Mutations in a minibinder against 3-hydroxybutyrate dehydrogenase

The target is a bacterial 3-hydroxybutyrate dehydrogenase.

Target sequence: MIRTHKIAISRKLTDLGAASVHYFDAEMRDGDAIRKMIATAENTMGPMDVLVNNAGIQHVAPIEKFPISNWEEVISVNLTAHFHTIASVIEGMRSRGFGRIINISSVHGLVASANRSAYVSAKHGEVGLTKTVALECAIDGITVNAICPG

Starting binder sequence: QSSVFLSEEEAAKVLALLSSSGGGDDETIEAILKFLDLARREKKNPKIMVMGSEDEKKASLIAPEIN

Computed backbone of the complex, before any changes:
């Protein structure tokens, strides 16, 4: 069941050896807030070596009935927010010659299903973003990868 | 053993972020954890940032310090 799997995963996270955990909040649709959140985190802990982009929301509707606000929210949360996090960390990673960026996409970053236009678009965009940033940083000791679970 | 345990509350918050809709299944979380483990082997005490969503409108960032 979901609770049993969460307990097993929590144990694996603990085994990675976290000494402390810092929490920061930002509005997902506010790029300035996201950038400020990351700046605050780096001022608190030092520059970031590893970024995992794991935000995602879904809305299901046929294309002619897809609410505009839900479309914009799915794109903003699933794609644009990750642009802001990557843009915020990349110069620091480049200057230190080390960075690892993991974007959580979906099988819908590679293929499509009906009635998921915003989600499929955002997940394809995330794979594209991964590829283009990886090319920009190819010689800088930075890797950018997408995980496409399905 | 070099591991340091998270508090129960800290572990729950990290799990909530990892369980956000785009990456919430066990296969995805396992893949993230494997990648974090590989990064630990490449750099001593890496500063790790996990961005997720606890609800539709808020980004939350978890930044564990690993010794």
């Amino acid at each position: 069941m979901i609770r049993t799997h969460k307990i097993a995963i929590s144990r694996k996270l603990t085994d990675l050896g976290a000494a402390s955990v810092h929490y920061f909040d930002a509005e997902m649709r506010d790029g300035d807030a996201i950038r400020k959140m990351i700046a605050t985190a780096e001022n608190t802990m030092g520059p970031m070596d590893v970024l995992v982009n794991n935000a995602g929301i879904q809305h299901v509707a046929p294309i002619e009935k897809f609410p505009i606000s839900n479309w914009e929210e799915v794109i903003s949360v699933n794609l644009t927010a990750h642009f802001h996090t990557i843009a915020s960390v990349i110069e620091g990673m480049r200057s230190r010659g080390f960075g690892r960026i993991i974007n959580i996409s979906s099988v819908h970053g590679l293929v499509a299903s009906a009635n998921r236009s915003a989600y499929v678009s955002a997940k394809h965009g995330e794979v594209g973003l991964t590829k283009t940033v990886a090319l920009e940083c190819a010689i800088d000791g930075i890797t950018v990868n997408a995980i496409c679970p399905g | 053993q070099s591991s340091v345990f998270l508090s129960e509350e800290e572990a729950a918050k990290v799990l909530a972020l990892l369980s956000s809709s785009g990456g919430g299944d066990d296969e995805t979380i396992e893949a993230i954890l494997k990648f974090l483990d590989l990064a630990r082997r490449e750099k001593k005490n890496p500063k790790i940032m996990v961005m997720g969503s606890e609800d539709e409108k808020k980004a939350s960032l978890i930044a564990p310090e690993i010794n």

Every structure and outcome described here is a computational prediction, not a measurement.

The first variant puts isoleucine in place of Val50, in the binder's first strand, and arginine in place of Ser60, in its second. It ranks higher than the start and becomes the reference. Ile50 packs against target Val52 as valine did, while Arg60 turns a hydrogen bond with target Asp25 into a salt bridge. Binder Met51 also gains a backbone hydrogen bond to target Ala55. The charge pairing plausibly helps, but neither mutation is tested alone.

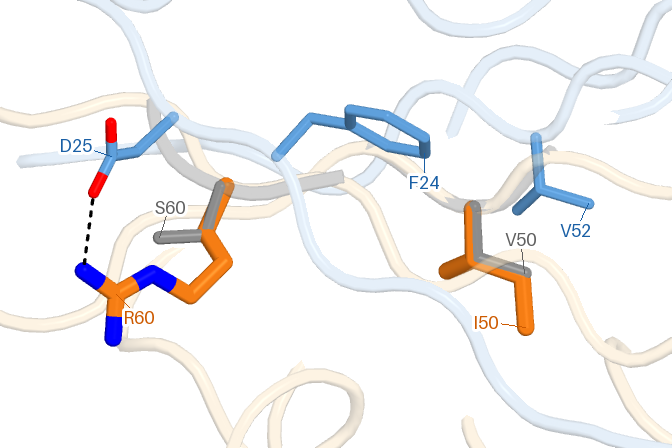
Binder mutations Val50 to isoleucine and Ser60 to arginine beside target Phe24, Asp25 and Val52, with old side chains gray, new ones orange and target residues blue. Only one of the repeated predictions is pictured each time, with dashes for its possible hydrogen bonds; the text follows the consensus of the predictions, so the two can differ.

Glutamate in place of Lys47, in the binder's first strand, is predicted to be strongly deleterious. The lysine lies against target Met45 and Met48 and makes backbone hydrogen bonds with target Asp49 and Val50. With glutamate, the binder has no reliable placement. Repulsion from target Asp49 may contribute.

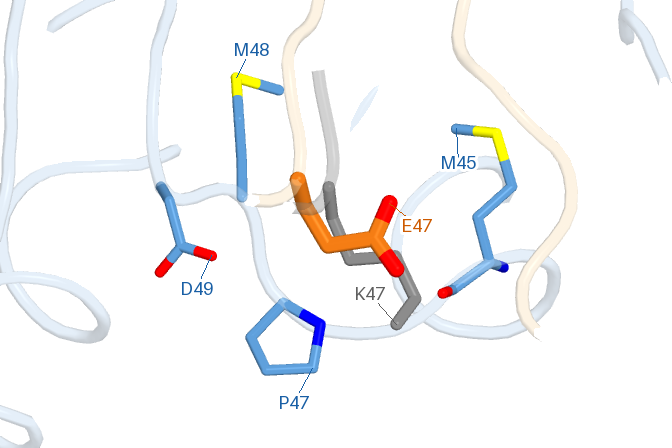
Binder Lys47 changed to glutamate, with target Met45, Pro47, Met48 and Asp49.

With valine in place of Ala31, in the second helix, the binder ranks lower. Either residue touches target Ile147, but several other contacts disappear, including the hydrogen bond from binder Asp26 to target His5. The branched side chain may nudge a closely fitted helix out of position.

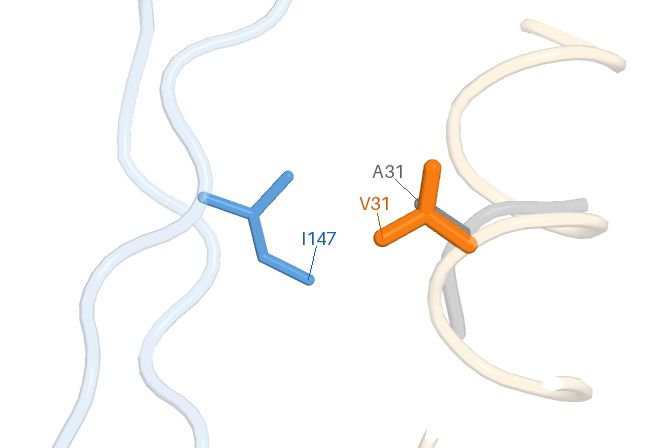
Binder Ala31 changed to valine, with target Ile147.

Alanine in place of Met49 and phenylalanine in place of Glu65, one in each binder strand, are together predicted to be deleterious. In the reference, Met49 reaches target Ile38, Met48 and Leu51, and Glu65 pairs its backbone with target Ala19 and Ser20. The variant's pose is too uncertain to show which mutation is responsible.

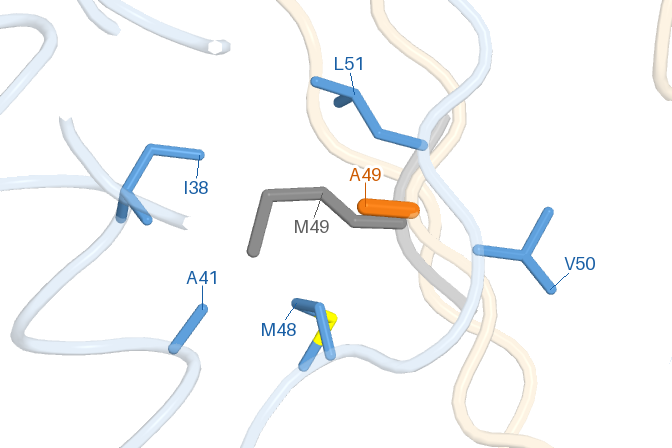
Binder Met49 changed to alanine, with target Ile38, Met48 and Leu51.

A variant with asparagine in place of Gly23, in a binder loop, and valine in place of Ala63, in the second strand, ranks higher and is the new reference. Asn23 only grazes the target. Val63 keeps the backbone bond to target His22 and extends its packing from target Met45 to Phe24 and Met48 as well. Filling this hydrophobic patch is the likelier source of the gain, though the two mutations are not separated.

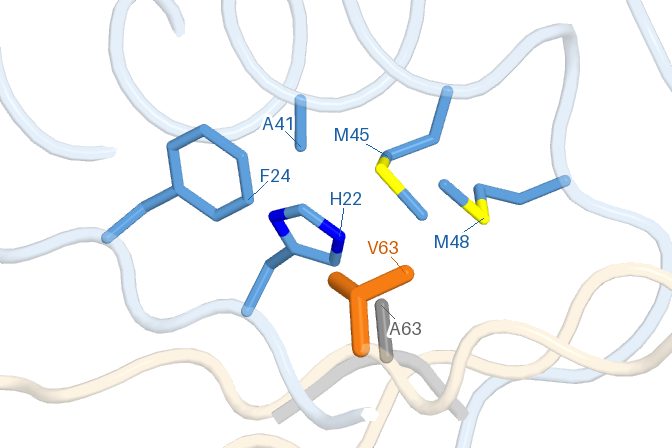
Binder Ala63 changed to valine, with target His22, Phe24, Met45 and Met48.

Glutamate in place of Lys58, in the binder's second strand, lowers the ranking. Lysine rests against target Asp25, whereas glutamate leaves it and merely brushes target Ala26 and Met28. Binder Phe35 also loses contact with target Val50 and Val52. The acidic Asp25 probably prefers a positive neighbor.

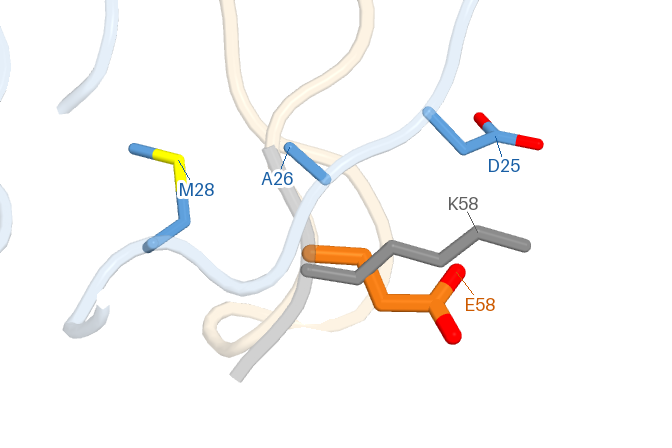
Binder Lys58 changed to glutamate, with target Asp25, Ala26 and Met28.

Proline in place of Phe35, in the binder's second helix, with serine in place of Ala59, in its second strand, ranks far lower. No dependable pose emerges. Phe35 had covered target Val50, Val52, Arg100 and Ile102, and Ala59 had touched target Met28. Proline removes the ring and cannot donate a helical hydrogen bond, so it is the stronger suspect, although serine may add to the loss.

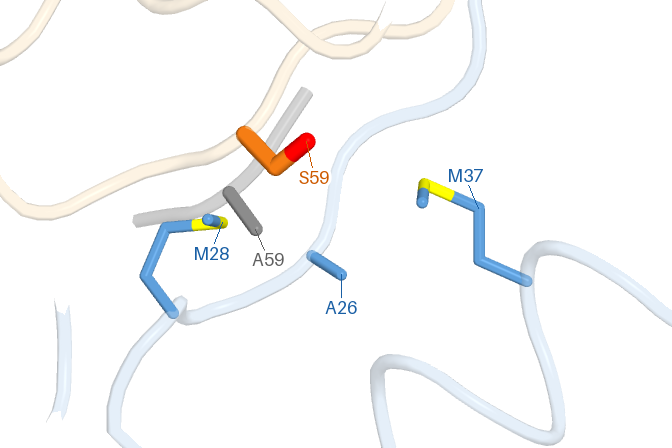
Binder Ala59 changed to serine, with target Ala26, Met28 and Met37.

Tryptophan in place of Leu61, also in the second strand, is predicted to be deleterious. It retains contact with target Phe24 and Met37 but trades target Ile38 for Thr85. Binder Met51 loses both its packing on target Met37 and its backbone bond to target Ala55, suggesting that the large ring crowds the binder's other strand.

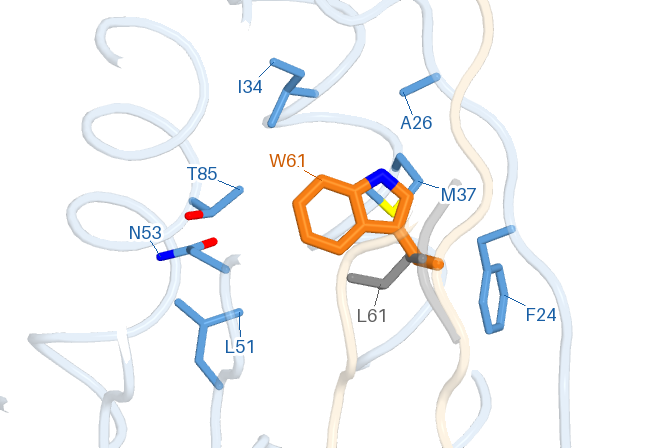
Binder Leu61 changed to tryptophan, with target Phe24, Met37 and Thr85.

The ranking falls with arginine in place of binder Glu65. Glutamate hydrogen bonds to target Ser20 and His22 and lies against target Met45, while arginine keeps only a backbone bond to target Ala19. Binder Val63 also loses its backbone bond to target His22. The glutamate's polar contacts appear to hold this end of the strand in place.

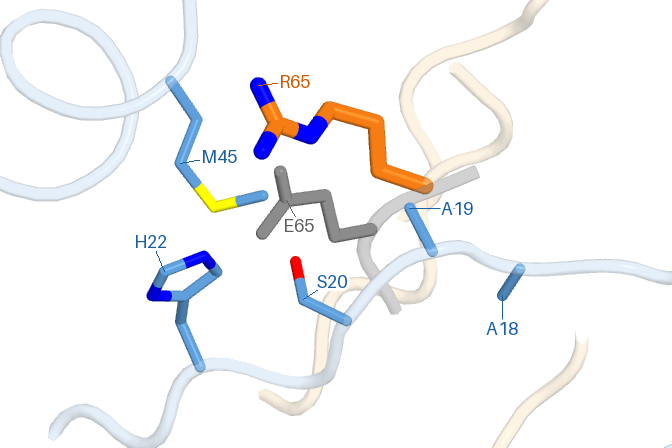
Binder Glu65 changed to arginine, with target Ala19, Ser20, His22 and Met45.

Combining tryptophan in place of Glu42, in the binder's second helix, with glutamate in place of Asp55, in its first strand, is predicted to be highly deleterious. The complex cannot be modelled with confidence. Glu42 had packed against target Phe98 and formed a salt bridge with target Arg100, whereas Asp55 had hardly met the target. Losing the salt bridge is a plausible but untested explanation.

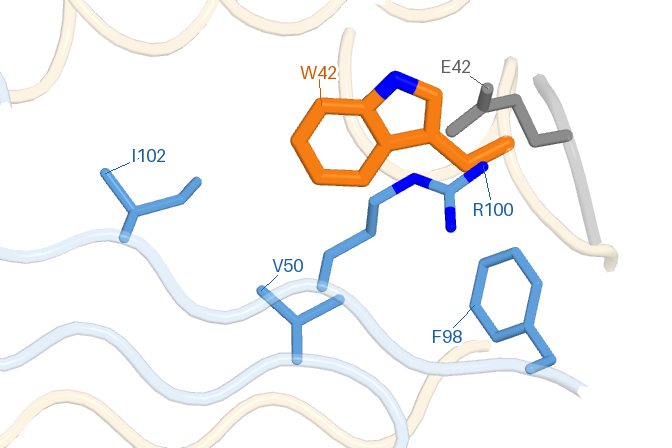
Binder Glu42 changed to tryptophan, with target Phe98 and Arg100.

Isoleucine in place of Pro64, in the binder's second strand, is predicted to be beneficial and is carried forward. Proline makes only glancing contact, but isoleucine packs against target Ala18. Binder Asn67 gains a backbone bond to target Gly17, although binder Arg40 and Glu65 each give up a hydrogen bond. Isoleucine suits a strand better than proline does, which may matter as much as the added packing.

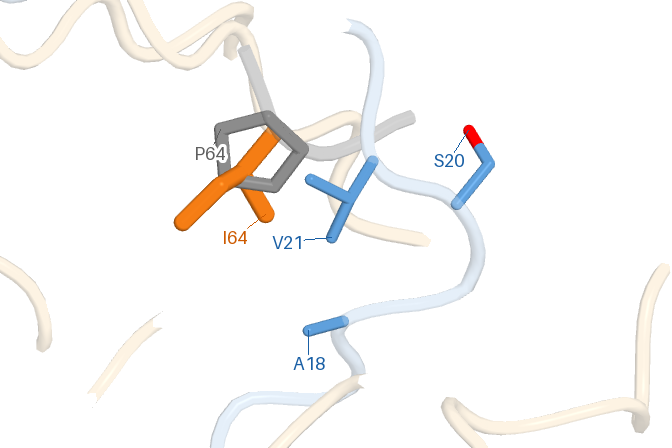
Binder Pro64 changed to isoleucine, with target Ala18, Ser20 and Val21.

The variant with histidine in place of Thr28, in the binder's second helix, and glutamate in place of Val63 ranks much lower. His28 keeps contact with target Pro149 and adds target Ile104. Glu63 loses target Phe24 and sets a charge against target Met45 and Met48. That mismatch with a hydrophobic patch probably explains the drop, though histidine cannot be excluded.

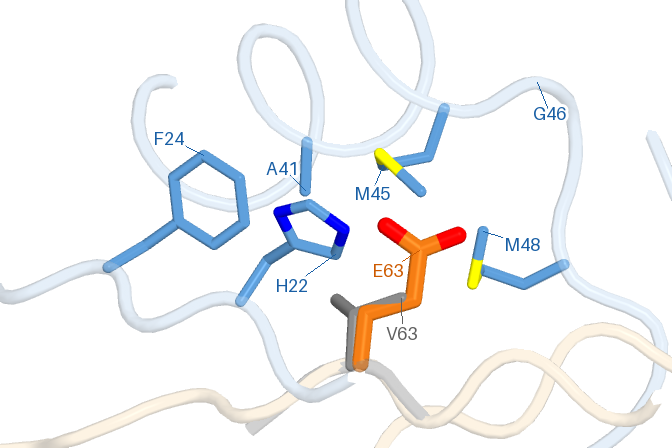
Binder Val63 changed to glutamate, with target Phe24, Met45 and Met48.

Glutamate in place of Ala31, paired with lysine in place of Ile48 in the binder's first strand, also ranks far below the reference. The original residues face target Ile147 and Val50, respectively, and the variant has no trustworthy pose. Both mutations bring a charge to a nonpolar contact, so either could be responsible.

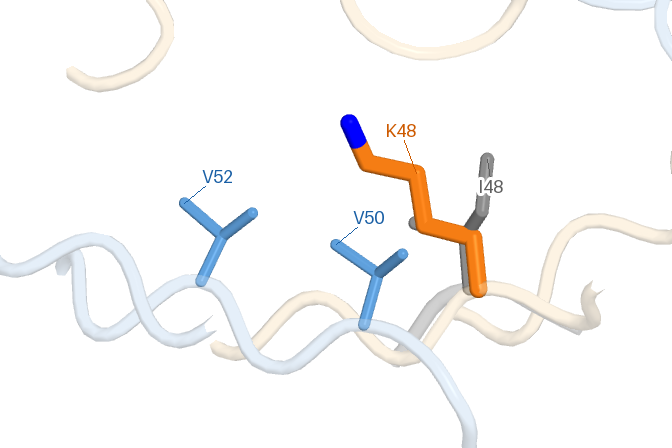
Binder Ile48 changed to lysine, with target Val50 and Val52.

Histidine in place of Leu15 and isoleucine in place of Asp26, in the binder's first and second helices, are together predicted to be neutral, and the reference stands. His15 keeps contact with target Ile9 and adds target His5 and Lys6. Ile26 touches His5 as aspartate did. These positions may be tolerant, or the two effects may cancel.

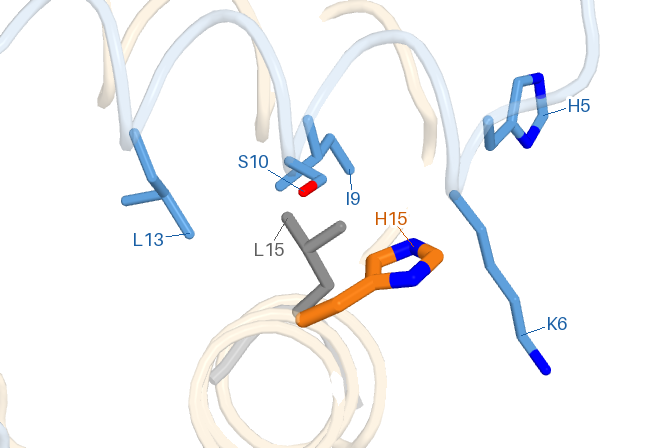
Binder Leu15 changed to histidine, with target His5, Lys6 and Ile9.

Alanine in place of Met49, now with serine in place of Gly52 in the same binder strand, ranks higher and becomes the reference. Ala49 gives up target Ile38 and Leu51 but retains target Met48 and the backbone bonds to target Val50 and Val52. Ser52, like glycine, scarcely reaches the target. The contacts do not explain the gain. Since alanine is tolerated here, Phe65 looks the likelier cause of the earlier loss, although the reference has changed since then.

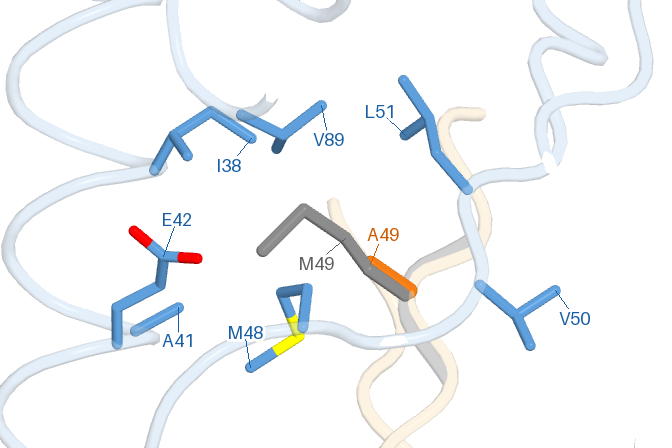
Binder Met49 changed to alanine, with target Ile38, Met48, Val50 and Leu51.

Lysine in place of Ala39, in the binder's second helix, together with leucine in place of Lys47, is predicted to be strongly deleterious. Lys39 finds no stable partner, and binder Phe35 loses contact with target Arg100. Leu47 preserves the strand pairing but lacks lysine's hydrogen bond to the backbone of target Met45. Both replacements of Lys47 remove its amine, which suggests that this group matters, though here Lys39 may share the blame.

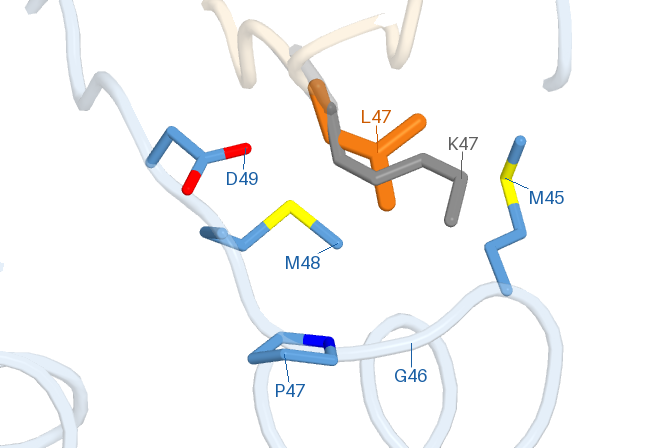
Binder Lys47 changed to leucine, with target Met45, Gly46, Met48 and Asp49.

The best design overall carries Asn23, Ala49, Ile50, Ser52, Arg60, Val63 and Ile64. It ranks far higher than the start, and its interface is predicted with confidence.

Final binder sequence: QSSVFLSEEEAAKVLALLSSSGNGDDETIEAILKFLDLARREKKNPKIAIMSSEDEKKARLIVIEIN

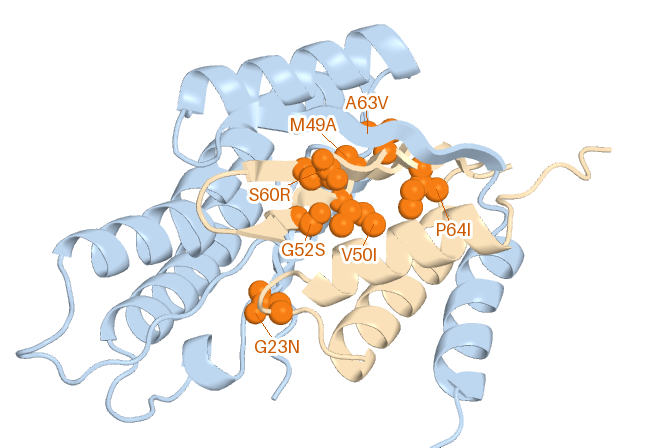
The final complex, with the target pale blue, the binder pale orange and side chains that differ from the start as orange spheres.

The predictions favor a binder that pairs its backbone with two target strands, using positions 47 to 51 along target Asp49 to Ala55, and positions 59 to 65 along target Ala19 to Ala26. The second binder strand does best with moderately sized hydrophobic residues: leucine at 61, valine at 63 and isoleucine at 64. The best design also keeps nonpolar contacts through binder Phe35, Ile48 and a small Ala31, while position 49 needs no long side chain.

Among the binder's charged residues, the predictions favor Lys58 and Arg60 beside target Asp25, Lys47 near target Met45 and Asp49, Glu65 beside target Ser20, and probably Glu42 opposite target Arg100. They disfavor reversed charges at 47, 58 and 65, and extra bulk at 31 or 61. On the less direct evidence of paired mutations, they also argue against proline within the second helix and against charges facing the target's hydrophobic patches.